The target is a ParE-like toxin of a type II ParDE toxin-antitoxin system from Pasteurellaceae.

Target sequence: MIKVLVSPKVIKLINDYAIQLSKFSGYSETGLNFKKQCFQKIESLILFPERCRQYTNYTDFRELIVGDFLILYRYEEKSKTVYVANMKNAKQKNYKN

Starting nanobody, numbered sequentially along the chain: QVQLVESGGGSVQAGGSLRLSCAASGSLFGINYFGWFRQAPGKEREGVAALSKDGRDNYYADSVKGRFTVSLDNAKNTVYLQMNSLKPEDTALYYCAAMKPIDQNPTARILEYYWGQGTQVTVSA

The two are predicted to dock like this:
């Protein structure tokens, strides 16, 4: 049985990005739908944790794409646990760590 | 509680096709996903294919992409697995699962699994 642990940092980032999206669109539904998408896609990692492509040079991390954003996670096979550790805007290329 | 009954298993030669069915009955409240899992002798049960209950998202193991298709008939509450281009390594006991989140904690997500009895698929060379 696989479980997914989501860092509080990622929860905060999802909420902050949802607020930004609603401000740009002028509709609260935009951010609400974005949050729903994020949590649904994160939960789906329980089903197939290794389906997403690996994040650049780190074999342990993978990229879950949600719209213009990347949710970074790793899967630990021995414990059957997905760790969702970070999130970033895919359009803002990470020119530094 | 949701109850799942699989059917459609059998024996087929490599390259053949089979269609598995999973009839869901009882309460589907809280069920977010349906899926197919398989277990070959001496191996751990592994995910094969799954879909969200609303039918908008489908997921596949790499080993079956392009060959297997999962689908849902909402009117009959029946999940299907169409298996084409079958290979001997697809031989396994295939289980249907219904999956429900068991808590509301956004930092820890765990699904509760409700399993069918399984249906045997055997692919001969």

All structures and binding effects described here are inferred by computation, not observed in experiments.

## Mutant 1: position 52

The first substitution is S to T at position 52 in CDR2, where the serine has no steady target contact. It is predicted to boost binding and is carried forward. T52 only grazes the target's Q40, so its extra methyl group may help more by steadying the loop than by adding contact.

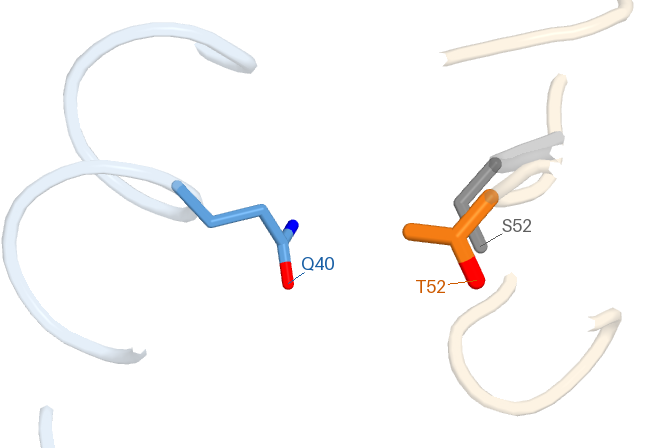
S to T at position 52 near target Q40, with the old side chain gray, the new one orange and target residues blue. Dashes in these pictures mark polar contacts in a single prediction; the description keeps to bonds found in a majority of the models.

## Mutant 2: position 110

In CDR3, I110 rests against the target's K3. Changing I to P at position 110 is expected to reduce affinity sharply, and is dropped. No reliable bound arrangement emerges. The neighboring binder residue R109 pairs its backbone with target V4, and proline probably distorts this strand-like stretch.

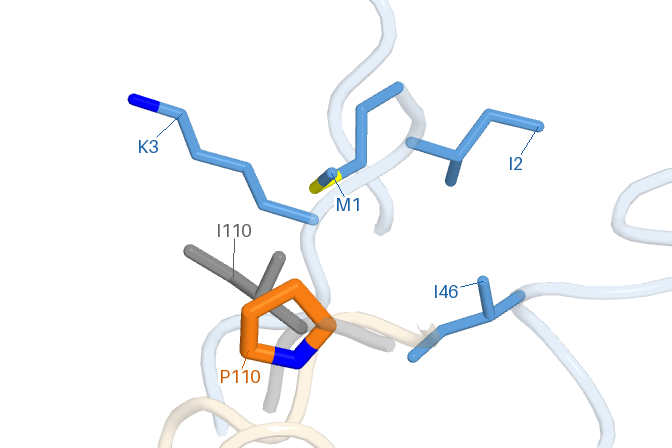
I to P at position 110, with target M1, I2, K3 and I46.

## Mutant 3: position 107

Next comes T to A at position 107, a CDR3 residue whose backbone hydrogen-bonds to that of target V6. The calculation strongly favors this mutant, which becomes the best design so far. Alanine keeps the same bond, so the contacts do not explain the gain. A smaller side chain may let the two backbones settle together more easily.

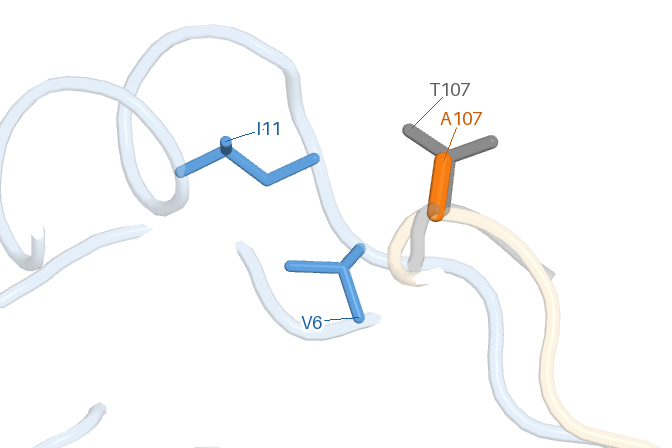
T to A at position 107, with target V6 and I11.

## Mutant 4: position 59

Y59 in CDR2 lies across the target's S44, L47, F48 and R51. Substituting Y to D at position 59 is predicted to diminish binding greatly, and the tyrosine stays. The mutant cannot be placed on the target with confidence. Although R51 offers a positive charge, a short carboxylate is probably a poor cover for the nonpolar L47 and F48.

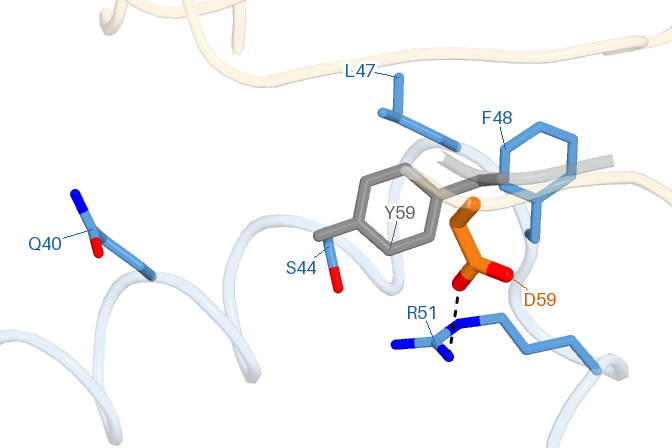
Y to D at position 59, with target Q40, S44, L47, F48 and R51.

## Mutant 5: position 101

This mutant changes P to M at position 101, where the CDR3 proline just brushes target E43. It is strongly disfavored by the calculation and is discarded. No dependable model of the complex results. Since proline contributes so little contact, its value may lie in shaping the loop.

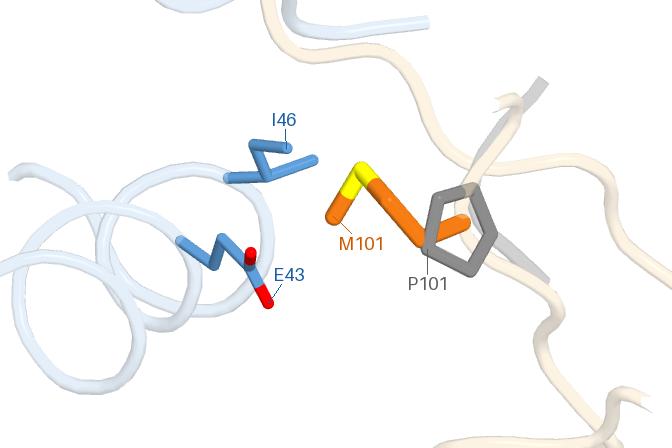
P to M at position 101, with target E43 and I46.

## Mutant 6: position 101

The same proline, lightly touching target E43, now undergoes P to T at position 101. Affinity is expected to fall steeply, so P101 remains. Threonine packs against E43 and hydrogen-bonds to it, but the binder's N32 loses its own bond to E43, while Y33 and I110 lose packing on target S44 and K3. Both replacements suggest that proline's rigidity keeps other contacts aligned.

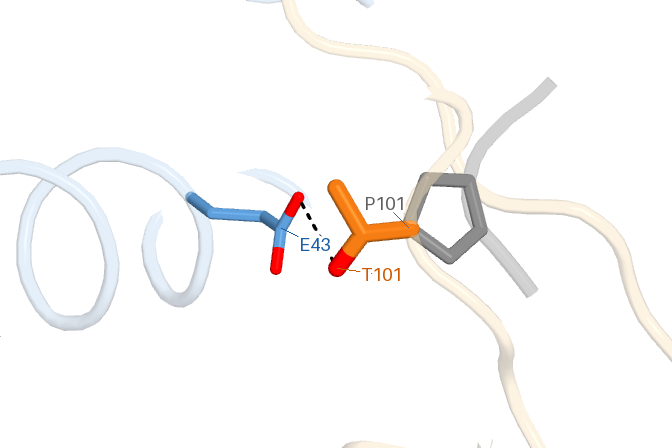
P to T at position 101, with target E43.

## Mutant 7: position 113

At the end of CDR3, Y113 leans on the target's M1. The substitution Y to M at position 113 is predicted to diminish binding substantially and is not kept. Methionine still reaches M1, yet binder N32 loses its bond to target E43, and Y33 no longer packs on target S44 and L47. The ring may brace the binding loops, with effects reaching CDR1.

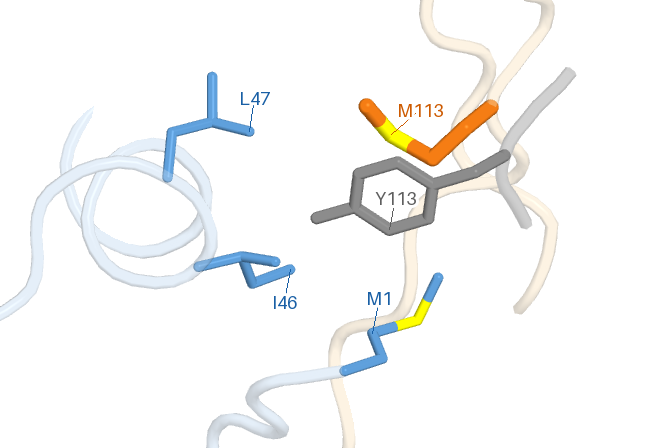
Y to M at position 113, with target M1, I46 and L47.

## Mutant 8: position 100

Here the substitution is K to R at position 100, a CDR3 site with no lasting target contact. The calculation disfavors it, and lysine is retained. Arginine keeps the charge and likewise finds no partner on the target, leaving the loss unexplained by contacts.

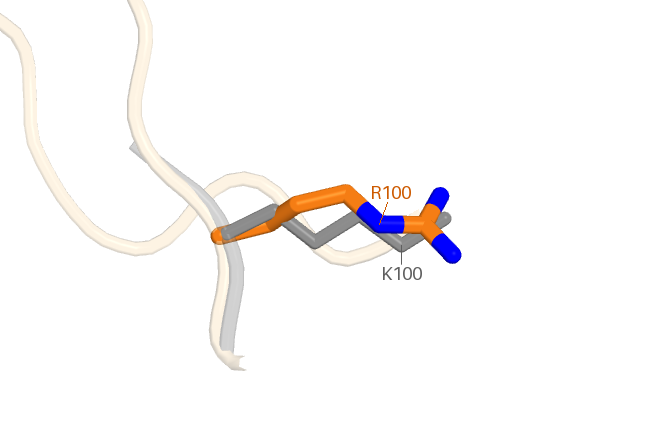
K to R at position 100, with no target residue close enough to draw.

## Mutant 9: positions 53 and 110

Two substitutions come together: K to R at position 53 and I to Q at position 110. K53 in CDR2 makes no steady target contact, while I110 packs against target K3. The pair is expected to enhance affinity, and both enter the best design so far. R53 stays free of the target, Q110 still lies against K3, and framework A61 loses contact with target F48. Polar glutamine may suit a lysine neighbor, but the two effects cannot be separated.

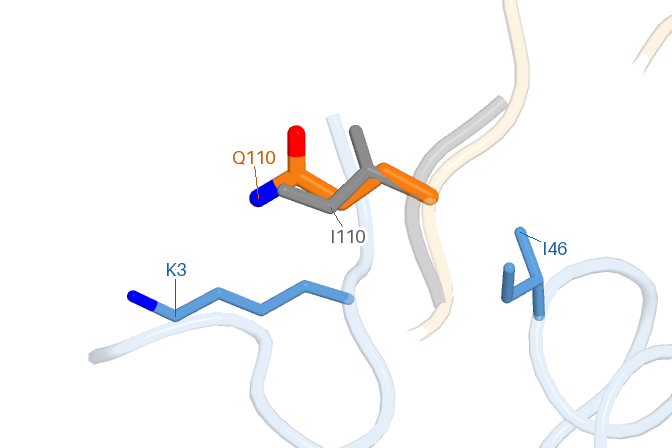
I to Q at position 110, with target K3 and I46.

## Mutant 10: positions 33 and 50

This mutant combines Y to F at position 33 with A to N at position 50. Y33 in CDR1 hydrogen-bonds to target E43 and the backbone of Q40 and S44, and packs on E43, S44 and L47. A50 in CDR2 skims target L47 and F48.

Together they are predicted to diminish binding greatly, and the pair is set aside. F33 keeps some packing but no hydrogen bonds, while N50 presses on L47 and F48. Binder D57 gains a salt bridge to target K41, among other new contacts, but Y59, Q110 and L111 each lose packing, suggesting a shifted fit.

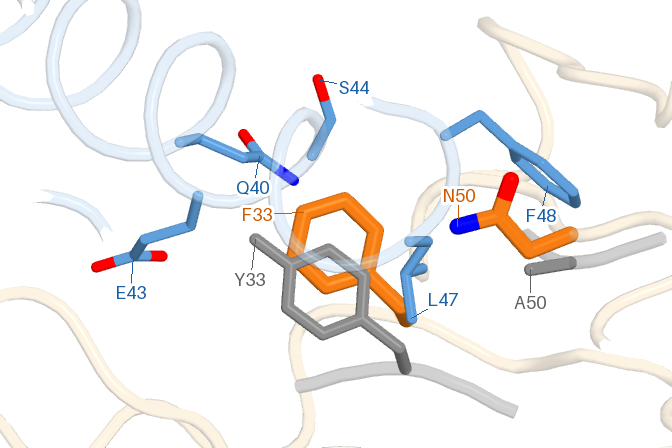
Y to F at position 33 and A to N at position 50, with target Q40, E43, S44, L47 and F48.

## Mutant 11: position 33

Y to F at position 33 is now made alone, removing the hydroxyl from the tyrosine that bonds to target Q40, E43 and S44. It is expected to reduce affinity, so tyrosine stays. The ring packs on those residues and L47, but the hydrogen bonds vanish. Packing gained and lost elsewhere apparently cannot make up for these polar links.

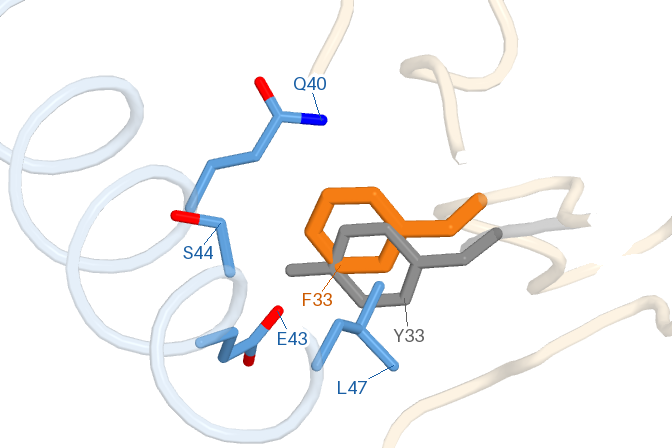
Y to F at position 33, with target Q40, E43, S44 and L47.

## Mutant 12: position 50

The other half, A to N at position 50, replaces the alanine that skims target L47 and F48. Predicted binding is essentially unchanged, and A50 is retained. Asparagine packs more fully on both, but burying a polar amide may cancel the benefit. The double mutant thus fares worse than either substitution alone.

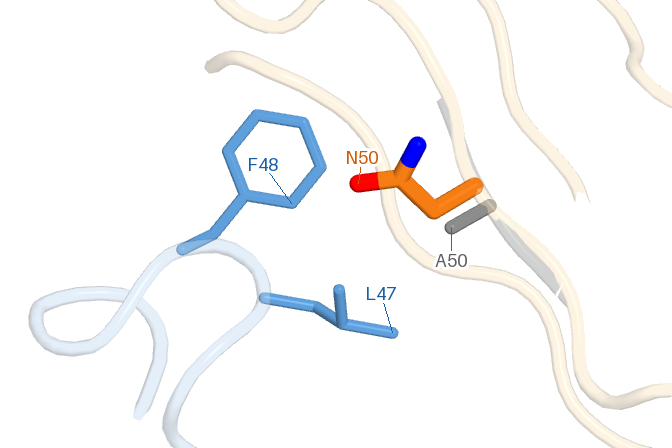
A to N at position 50, with target L47 and F48.

## Mutant 13: position 58

N58 in CDR2 has no stable contact with the target. The calculation is indifferent to N to R at position 58, which is not adopted. Arginine makes no steady contact either, consistent with a side chain facing away from the interface.

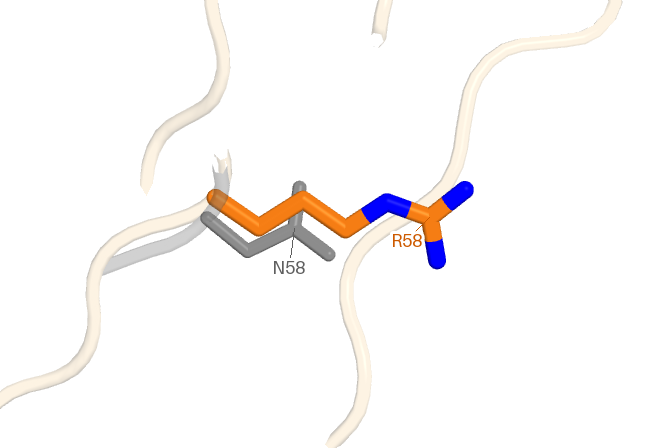
N to R at position 58, with no target residue near enough to show.

## Mutant 14: positions 32 and 107

N to V at position 32 accompanies A to L at position 107. N32 in CDR1 hydrogen-bonds to target E43, and A107 pairs with the backbone of target V6. The combination is disfavored by the calculation and dropped. Valine barely reaches E43, while leucine keeps the backbone bond and adds contact with target P8. Binder P106 and R109 lose packing on target F39 and E43. The missing hydrogen bond, extra bulk at 107, or both could be responsible.

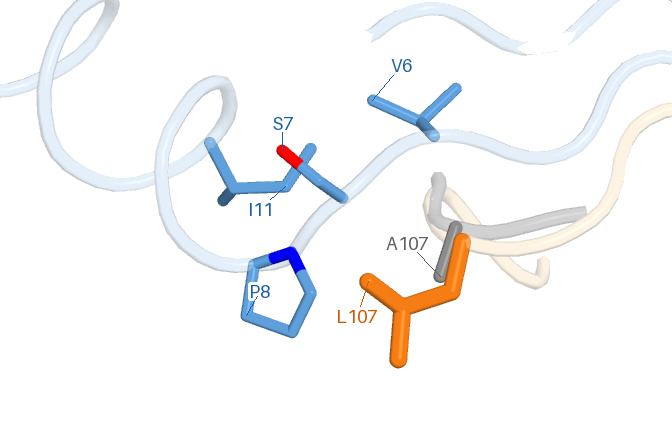
A to L at position 107, with target V6, S7, P8 and I11.

## Mutant 15: positions 59 and 111

The substitutions are Y to M at position 59 and L to G at position 111. Y59 covers target S44, L47, F48 and R51, and L111 in CDR3 sits against target E43 and I46. A large drop in affinity is expected, and neither is kept. M59 misses L47, and G111 only brushes target M1 and I46. Despite new contacts elsewhere, thinner nonpolar packing is a plausible cause, though neither substitution is tested alone.

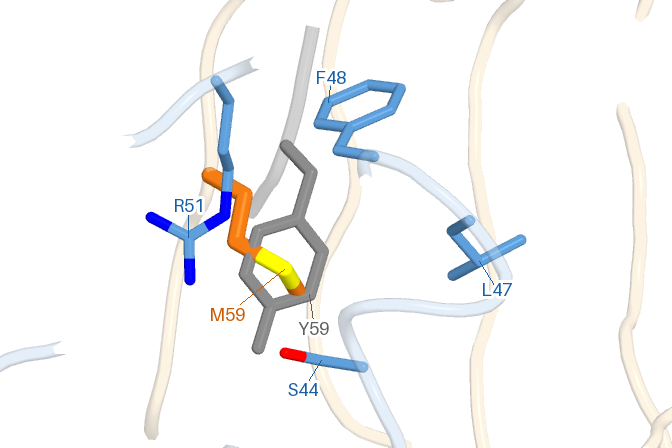
Y to M at position 59, with target S44, L47, F48 and R51.

## Mutant 16: position 106

P106 in CDR3 nestles against the target's F39. Changing P to L at position 106 is predicted to diminish binding, so proline remains. Leucine still meets F39, and binder A61 and L111 even gain contacts. The cost may instead be greater flexibility just before the stretch that pairs with the target's strand.

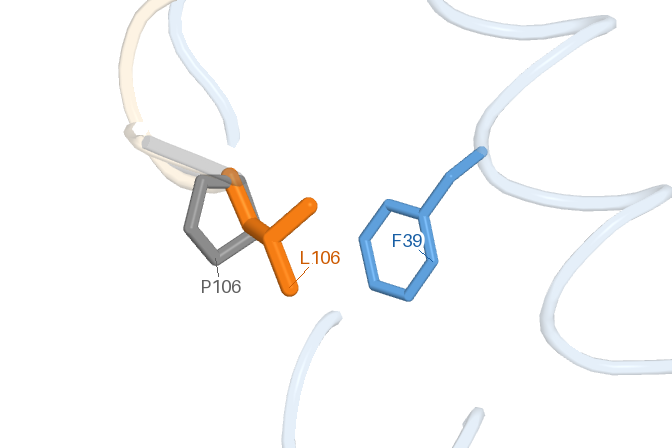
P to L at position 106, with target F39.

## Mutant 17: position 113

In the best design so far, Y113 only grazes target I46. The substitution Y to V at position 113 is expected to reduce affinity and is not adopted. Valine packs on target M1, but binder Y59 loses contact with target L47. As with methionine, removing the ring disturbs a distant contact, again suggesting a supporting role.

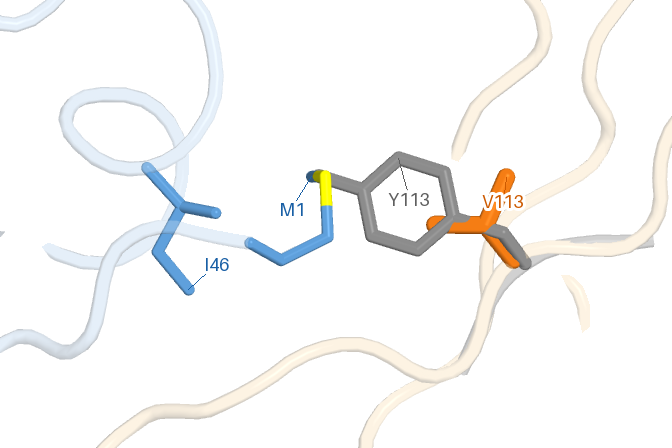
Y to V at position 113, with target M1 and I46.

## What the predictions favor

The best design overall is mutant 9, carrying S to T at position 52, K to R at position 53, T to A at position 107 and I to Q at position 110. It is predicted to bind far better than the start, with moderate confidence in the modelled interface.

Final sequence: QVQLVESGGGSVQAGGSLRLSCAASGSLFGINYFGWFRQAPGKEREGVAALTRDGRDNYYADSVKGRFTVSLDNAKNTVYLQMNSLKPEDTALYYCAAMKPIDQNPAARQLEYYWGQGTQVTVSA

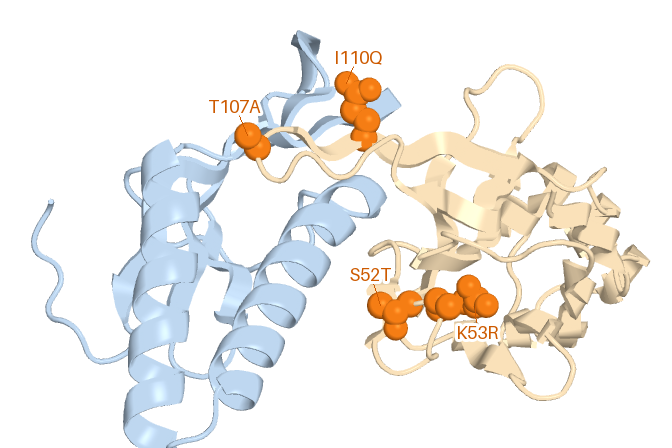
The final complex, with the target pale blue, the binder pale orange and side chains that differ from the start as orange spheres.

Along the target's strand, the predictions favor backbone pairing of binder positions 107 and 109 with V6 and V4, with a small alanine at 107. Position 110, against target K3, accommodates isoleucine or glutamine.

On the helix, target E43 draws polar partners from the binder: hydrogen bonds from N32 and Y33 and a salt bridge from R109. The nonpolar patch of target I46, L47 and F48 is covered by the binder's Y59, M99 and L111, and appears to prefer large aromatic or aliphatic side chains.

The calculations argue against proline at binder position 110, aspartate at 59, arginine at 100 and removing the hydroxyl of Y33. They also favor keeping P101, P106 and Y113, which probably hold CDR3 in shape, even when a replacement offers an extra contact.